# Editing a minibinder against TsaE

The target was the tRNA threonylcarbamoyladenosine biosynthesis protein TsaE from Candidatus Wildermuthbacteria.

Target sequence: MKKSIHSSSYKATQRIAKELAQTILKSPKRKGALVLALKGELGAGKTTFVQGLVKGLGIKENVLSPTFLIIKKYKIQDAKYKLQNLYHIDCYRLKSPGELLQLGWKEIIADPNNVVVVEWADHVKSIIPKDAVWLSFFHVRKQPKVRTIVITIPSRGTKL

Starting binder sequence: DDEDEVLKSFKEEIYQDDSEEVKAFRKAFEKFLKENGITDEKEQVRFFLSFFFQFFFYFFYFLN

Here is the predicted structure of the unmutated complex.
């Protein structure tokens, strides 16, 4: 399933992310981590989306892209939820997928207690799980506050 | 509200989609609205995004 949402402001982008976060918290556990793979140009709304996601998960810390450290872990404090951790990963500076593998990527994505959000995920596309949810962020020409967010939820052959 | 207009536009686009998965979603959403007595258009728009995510993530989670 692939659908576009046209966000008119950073608040709208954060609202979309907050609603997604709340859905994730209430969802059944998976066999591995839920991976949100973000791509788009600099300033297209990826970090704004992560800020809304973090708020929707009930995490009160301020969010900056972990461009230098690559990986930032946040604890989901509410014990009533099945999820325990958010991993915020920024692949902007990575030269290859191998660098992310050396940082414990496989262990992070194998753990169903984790939700993982990856900025610049196309830089490591070959190691992103096939069941990842992709979000693509686009500027809109001559509309500086508007972003198009394309959400791709993979189908596993189940029919409605 | 600026955020509500974004959600309204998204709902309108989804209601014009002819795919079988979206048709099934729309039927499920209309049933949800009817069963819960949600007749106000602003409320319907505000429930739309959360229901959209829940519906499509439900099938996504069953495949894992």
């Amino acid at each position: 399933m692939k659908k576009s949402i046209h966000s008119s402001s950073y608040k709208a982008t954060q609202r979309i992310a907050k609603e997604l976060a709340q859905t994730i918290l209430k969802s059944p556990k998976r066999k591995g981590a839920l991976v949100l793979a973000l791509k788009g140009e600099l300033g297209a709304g990826k970090t704004t989306f992560v800020q809304g996601l973090v708020k929707g998960l009930g995490i009160k810390e301020n969010v900056l892209s972990p461009t230098f450290l690559i990986i930032k872990k946040y604890k989901i404090q509410d014990a009533k939820y099945k999820l325990q951790n958010l991993y915020h990963i920024d692949c902007y500076r990575l030269k290859s997928p191998g660098e992310l593998l050396q940082l414990g990527w496989k262990e992070i994505i194998a753990d169903p207690n984790n939700v993982v959000v990856v900025e610049w995920a196309d830089h490591v596309k070959s190691i992103i799980p096939k069941d990842a949810v992709w979000l693509s962020f686009f500027h809109v020409r001559k509309q500086p506050k508007v972003r198009t967010i394309v959400i791709t939820i993979p189908s596993r052959g189940t029919k409605l | 509200d600026d955020e509500d207009e974004v959600l309204k536009s998204f709902k309108e686009e989804i209601y014009q989609d002819d795919s079988e998965e979206v048709k099934a979603f729309r039927k499920a959403f209309e049933k949800f609205l009817k069963e819960n007595g949600i007749t106000d258009e602003k409320e319907q728009v505000r429930f739309f995004l959360s229901f959209f995510f829940q519906f499509f993530f439900y099938f996504f989670y069953f495949l894992n």

All structures, and all effects of edits on binding, were computed rather than measured.

## The binder's first helix and aromatic face

The first variant was D2N+E3D+I14D. In the starting binder, the initial reference, D2 hydrogen-bonded to target S8 and S9, E3 lay against target K11, A12 and R15, and I14 touched target K3. Computed binding went down sharply. No reliable pose emerged, but the shorter D3 and charged D14 may have packed poorly.

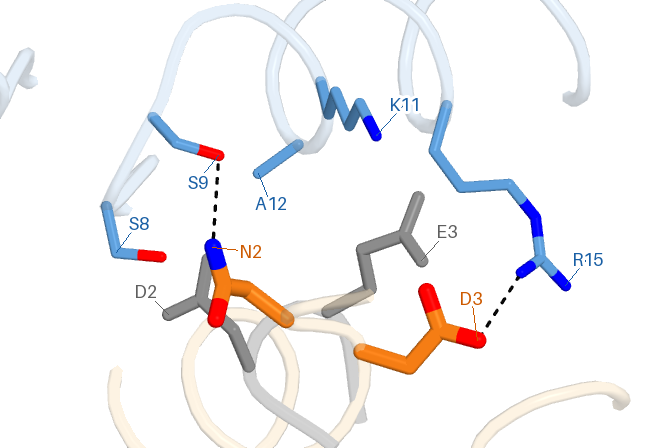
E3D and D2N beside target S8, S9, K11, A12 and R15, with old side chains gray, new ones orange and target residues blue. The close-ups each come from a single predicted structure, whose polar contacts are dashed; only those that persist from model to model count as bonds in the text.

F10Y+E21Y+F57V altered F10, which rested on target S4 and I5, E21, which grazed target M1 and L160, and F57, which covered target L20, V133 and I153. The result was a large drop in computed binding. The binder's placement became uncertain; valine was perhaps too small for that hydrophobic patch, though either tyrosine could have contributed.

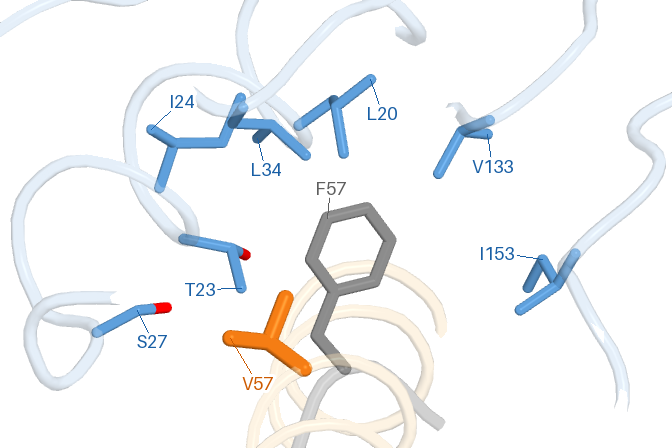
F57V among target L20, V133 and I153.

Next came F52L+F56Y+Y61A. Binder F52 had contacted target M1 and K3, F56 target M1, and Y61 target R30. Computed binding fell steeply, leaving no dependable model of the complex. Removing two rings plausibly cost packing surface.

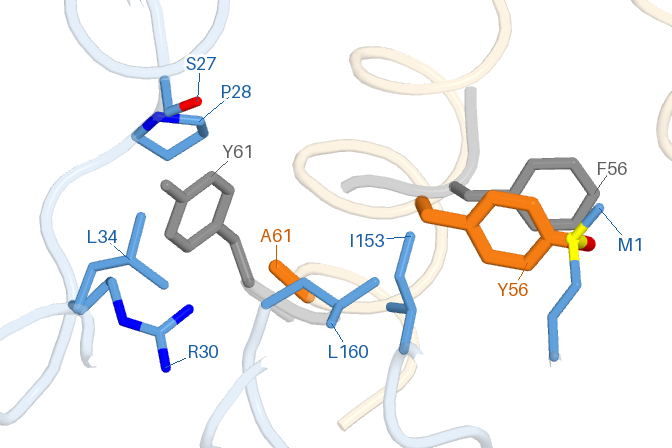
Y61A and F56Y near target M1, R30 and I153.

In D2Q+F53K, the edits replaced the aspartate bonded to target S8 and S9 and the ring seated among target E19, L20, T23 and I151. Computed binding went far down. Without a trustworthy pose the cause remained open, although burying lysine's charge beside leucine and isoleucine would be costly.

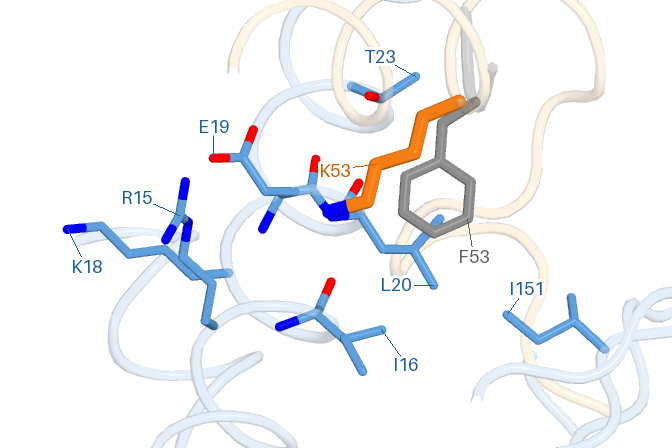
F53K, overlaid on the reference pose, with target E19, L20, T23 and I151.

## The binder's C-terminal end

E13I+F60Y+N64Y involved E13, hydrogen-bonded to target H6, F60, in contact with target I153, and N64, which had no consistent partner. Computed binding went down. The new contacts could not be established, but isoleucine's side chain cannot hydrogen-bond to histidine, which offered one possible reason.

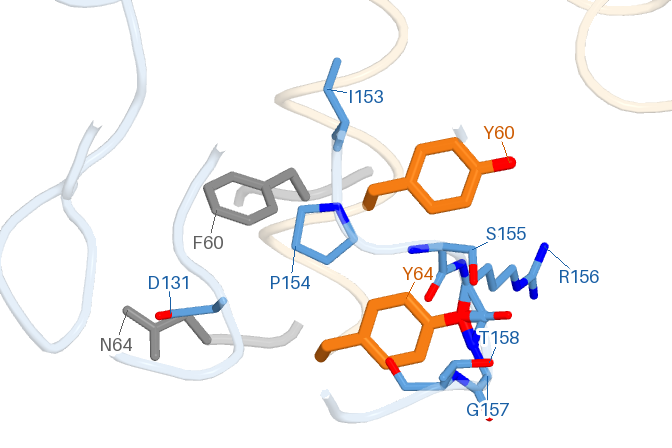
F60Y and N64Y near target I153, S155 and R156.

F60Y+F62Y repeated the edit beside target I153, pairing it with one at F62, which made no lasting target contact. Computed binding went up, and this variant became the reference. Y60 lay against target S155 and R156 and hydrogen-bonded to the R156 backbone, while Y62 remained unengaged. Elsewhere, binder F56 reached target I153 and the backbone of binder F57 bonded to target R30. Y60's new bond seemed a likely contributor, suggesting that the preceding loss involved E13I or N64Y.

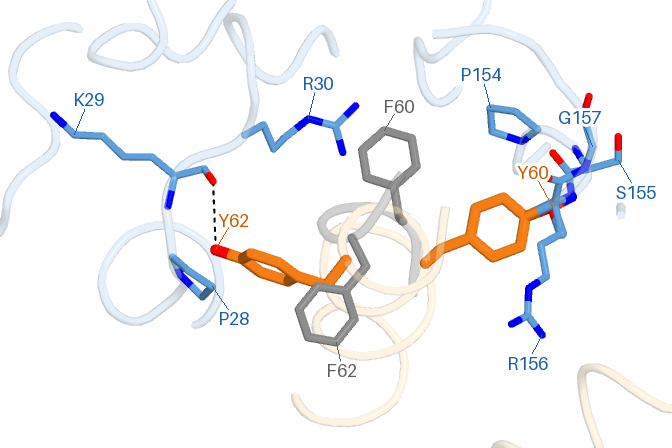
F60Y and F62Y with target P28, R30, S155 and R156.

R46P+F52Y+L63R changed R46, which brushed target R15 and E19, F52, now against target K3 and I153, and L63, which lacked a regular partner. This combination lowered computed binding. Y52 touched target M1 and K3, and the recently gained contacts of binder F56 and F57 disappeared. Proline, which lacks a backbone hydrogen-bond donor, may have distorted the binder's third helix.

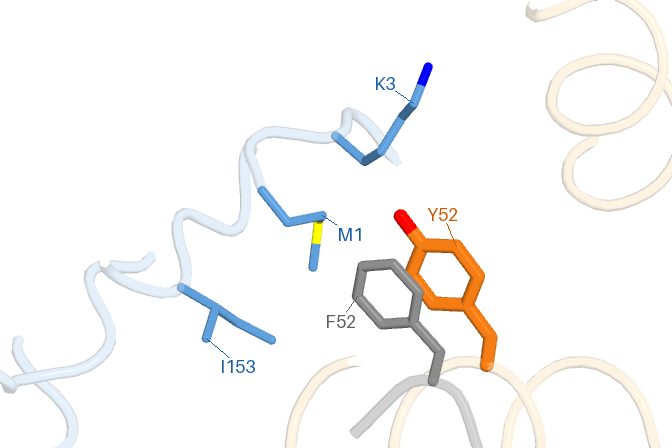
F52Y beside target M1, K3 and I153.

## The target helix and the adjoining loop

Before D4L+L7I+Q54D, binder D4 formed a salt bridge with target R15, L7 only skimmed that arginine, and Q54 lightly touched target T23 and S27. Computed binding rose, and all three edits were carried forward. D54 hydrogen-bonded to target T23 and formed a salt bridge with target K26, a pair well suited to a carboxylate. L4 gave up its bridge to target R15, but binder E3 took over that role and I7 packed against the arginine. Either site could have supplied the gain.

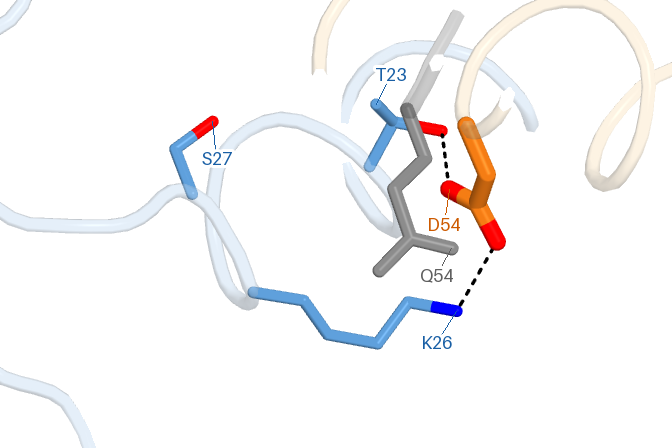
Q54D beside target T23, K26 and S27.

F57L+F59L exchanged two rings for leucines. F57 had spanned target L20, T23, L34, V133 and I153, whereas F59 had no stable contact in this reference. Computed binding stayed about level, and the reference was retained. Of those partners, L57 kept only target I153. The contacts did not explain this tolerance, though leucine preserved the position's hydrophobic character.

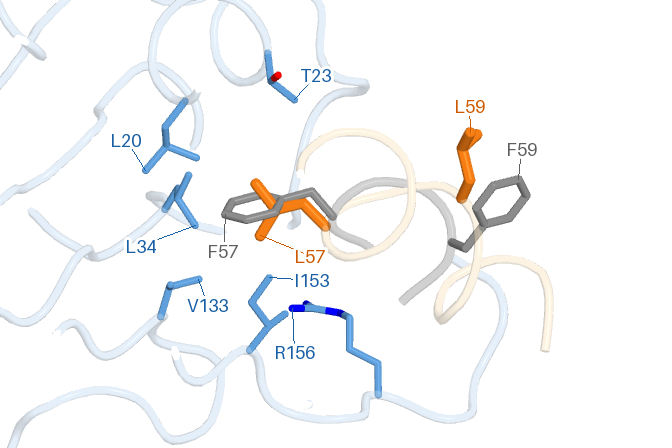
F57L and F59L with target L20, T23, V133 and I153.

With D2M+Y61F, the affected residues were D2, still bonded to target S8 and S9, and Y61, which leaned on target R30. Computed binding declined. Binder M2 scarcely reached target S8, and binder E3 lost its bridge to target R15, although F61 spread across target S27, P28, R30 and L34. The wider packing apparently failed to compensate for the missing polar bonds.

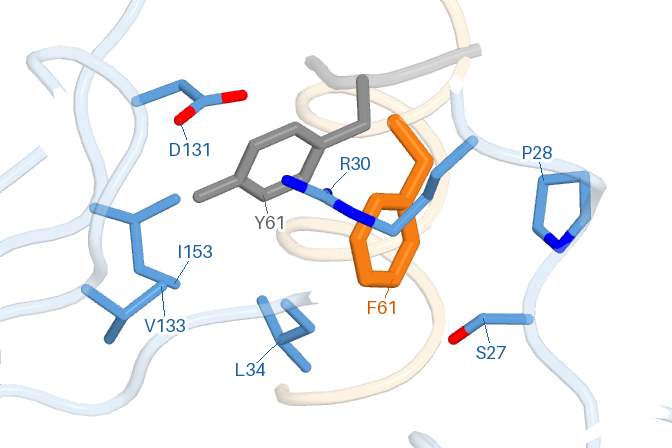
Y61F among target S27, P28, R30 and L34.

## The target's terminal strands

F32Y+F56I+L63G covered F32, which had no persistent target contact, F56, which sat on target M1, and L63, at the fringe of target R156. Computed binding went up, making this the new reference. I56 contacted both M1 and I153 of the target, while Y32 and G63 made little or no contact. Nearby, binder Y60 gained a hydrogen bond to the target M1 backbone and Y61 one to target R30, as F52 loosened its hold. Smaller side chains at 56 and 63 may have let the helix end settle differently, but no edit was tested alone.

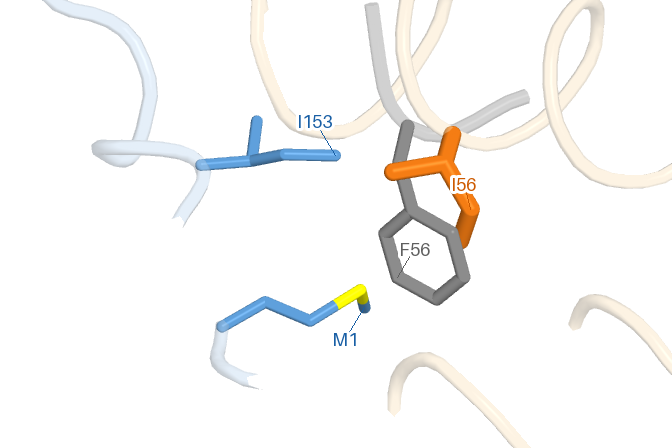
F56I beside target M1 and I153.

V6Q+I7E+D17W replaced V6, which touched target S7 and A12, I7, which lay along target R15, and D17, salt-bridged to target K3. Computed binding dropped a long way. Q6 retained target A12, E7 bridged to target R15, and W17 merely rested on target K3. Binder E3 lost its packing against target K11, A12 and R15, so the new salt bridge may have come at the expense of established interactions.

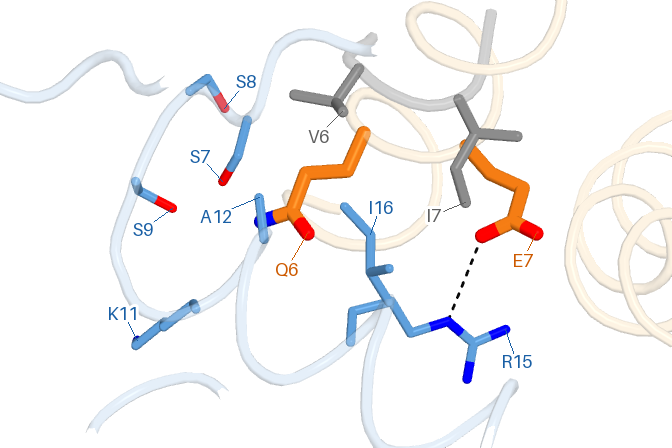
V6Q and I7E near target S7, A12 and R15.

In E21Y+D54E+I56Q, the original E21 touched target M1, D54 bonded to target T23 and K26, and I56 met target M1 and I153. A steep fall in computed binding followed, with no reliable pose. Polar glutamine might have suited its hydrophobic neighbors poorly, or the longer glutamate might have misplaced its charge. E21Y, present in an earlier large loss, was also suspect.

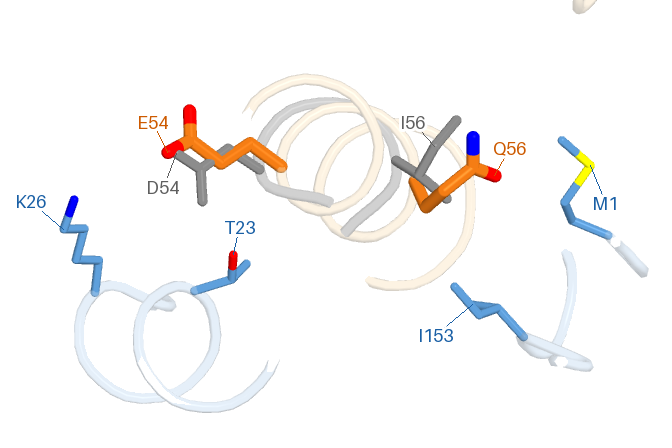
I56Q and D54E with target M1, T23, K26 and I153.

E13Q+Y60K altered E13, by now only glancing off target S4 and H6, and Y60, which bonded to the target backbone at M1 and R156 and packed against target M1, I153, P154 and S155. Computed binding went down heavily. Q13 hydrogen-bonded to the target S4 backbone, but K60 hardly engaged, and binder Y62 lost hydrogen bonds to target S27 and R30. Flexible lysine probably could not replace the broad ring, particularly near the target's positive R156.

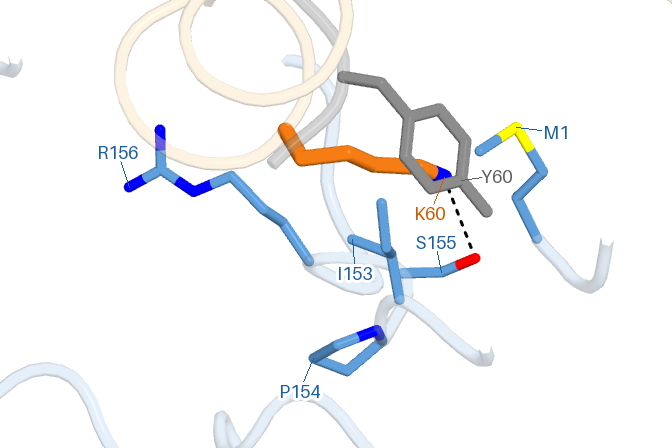
Y60K among target M1, I153, P154, S155 and R156.

## The aromatic contacts and their polar borders

E3S+F53Y shortened E3, which lay on target K11 and A12 and bridged to target R15, and added a hydroxyl to F53, nestled among target E19, L20, T23 and I151. Computed binding ended far below the reference, and the binder could not be placed reliably. The missing charge or a crowded hydroxyl could each have been responsible.

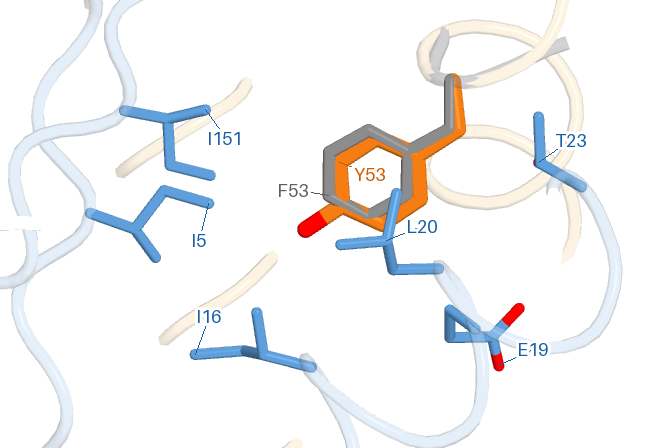
F53Y, overlaid on the reference pose, with target E19, L20, T23 and I151.

D2E+Y61L+Y62F changed three hydrogen-bonding residues. D2 bonded to target S8, and Y62 to target S27 and R30. Y61 bonded to target R30 and the D131 backbone, with packing partners that included target L34, V133 and I153. Computed binding decreased greatly. E2 kept its bond, but L61 lost target L34 and D131, F62 retained only packing, and binder Y60 lost its bond to target M1. This suggested that the tyrosines supported a shared network.

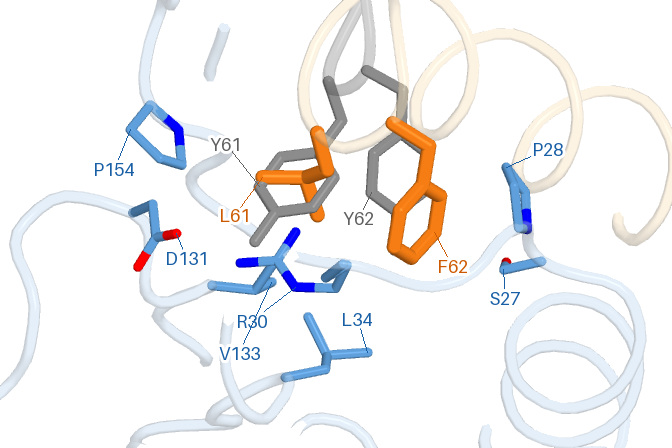
Y61L and Y62F near target S27, R30, L34 and D131.

F10Q+E21L+F52H edited F10, lying across target K3, S4 and I5, E21, against target M1, and F52, only faintly touching target M1 and K3. Computed binding went down sharply, and no dependable pose remained. Losing the ring that covered the target's first strand was a plausible cause, though the other edits could not be excluded.

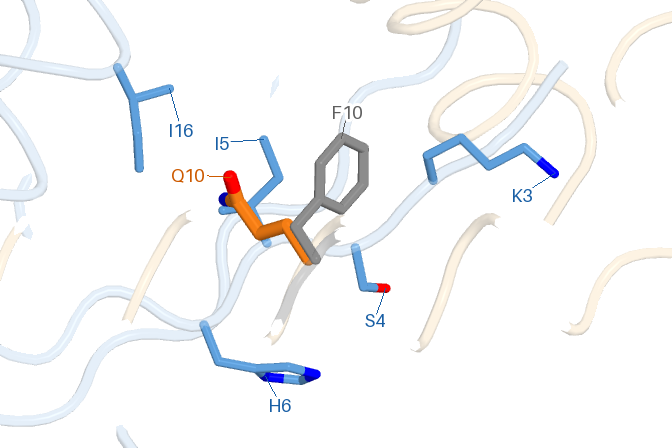
F10Q, overlaid on the reference pose, with target K3, S4 and I5.

## The whole interface

The best design carried D4L+L7I+F32Y+Q54D+F56I+F60Y+F62Y+L63G, and its computed binding was far above that of the start.

Final binder sequence: DDELEVIKSFKEEIYQDDSEEVKAFRKAFEKYLKENGITDEKEQVRFFLSFFFDFIFYFYYYGN

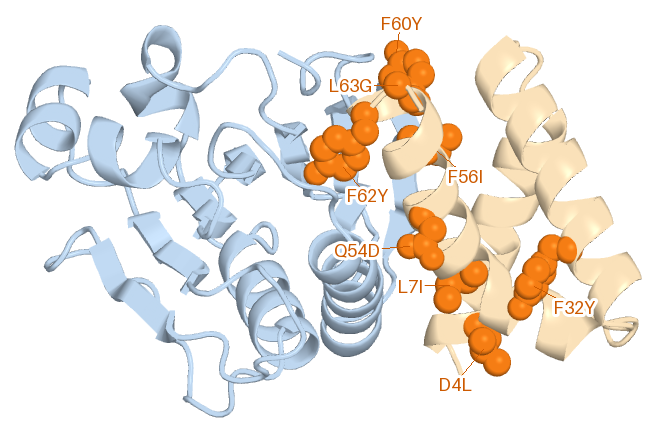
The final complex, with the target pale blue, the binder pale orange and side chains that differ from the start as orange spheres.

The predictions favored a hydrophobic center on the binder: phenylalanine at 53 against target L20 and I151, isoleucine at 56 against target M1 and I153, and phenylalanine at 57, where leucine was also tolerated. Binder F10 extended this surface onto the target's first strand. Tyrosines at 60, 61 and 62 combined ring packing with hydrogen bonds to the target's backbone, S27 and R30.

Around that center, the favored designs kept acidic side chains: binder D2 beside target S8, and binder E3, D17 and D54 opposite target R15, K3 and K26, respectively.

Because edits came in groups, the warnings for individual positions remained inferences. The predictions argued against polar replacements at binder positions 10, 53 and 56, proline within the third helix, removal of the rings at 60 and 61, and giving up the acidic contacts at 2, 3 and 17.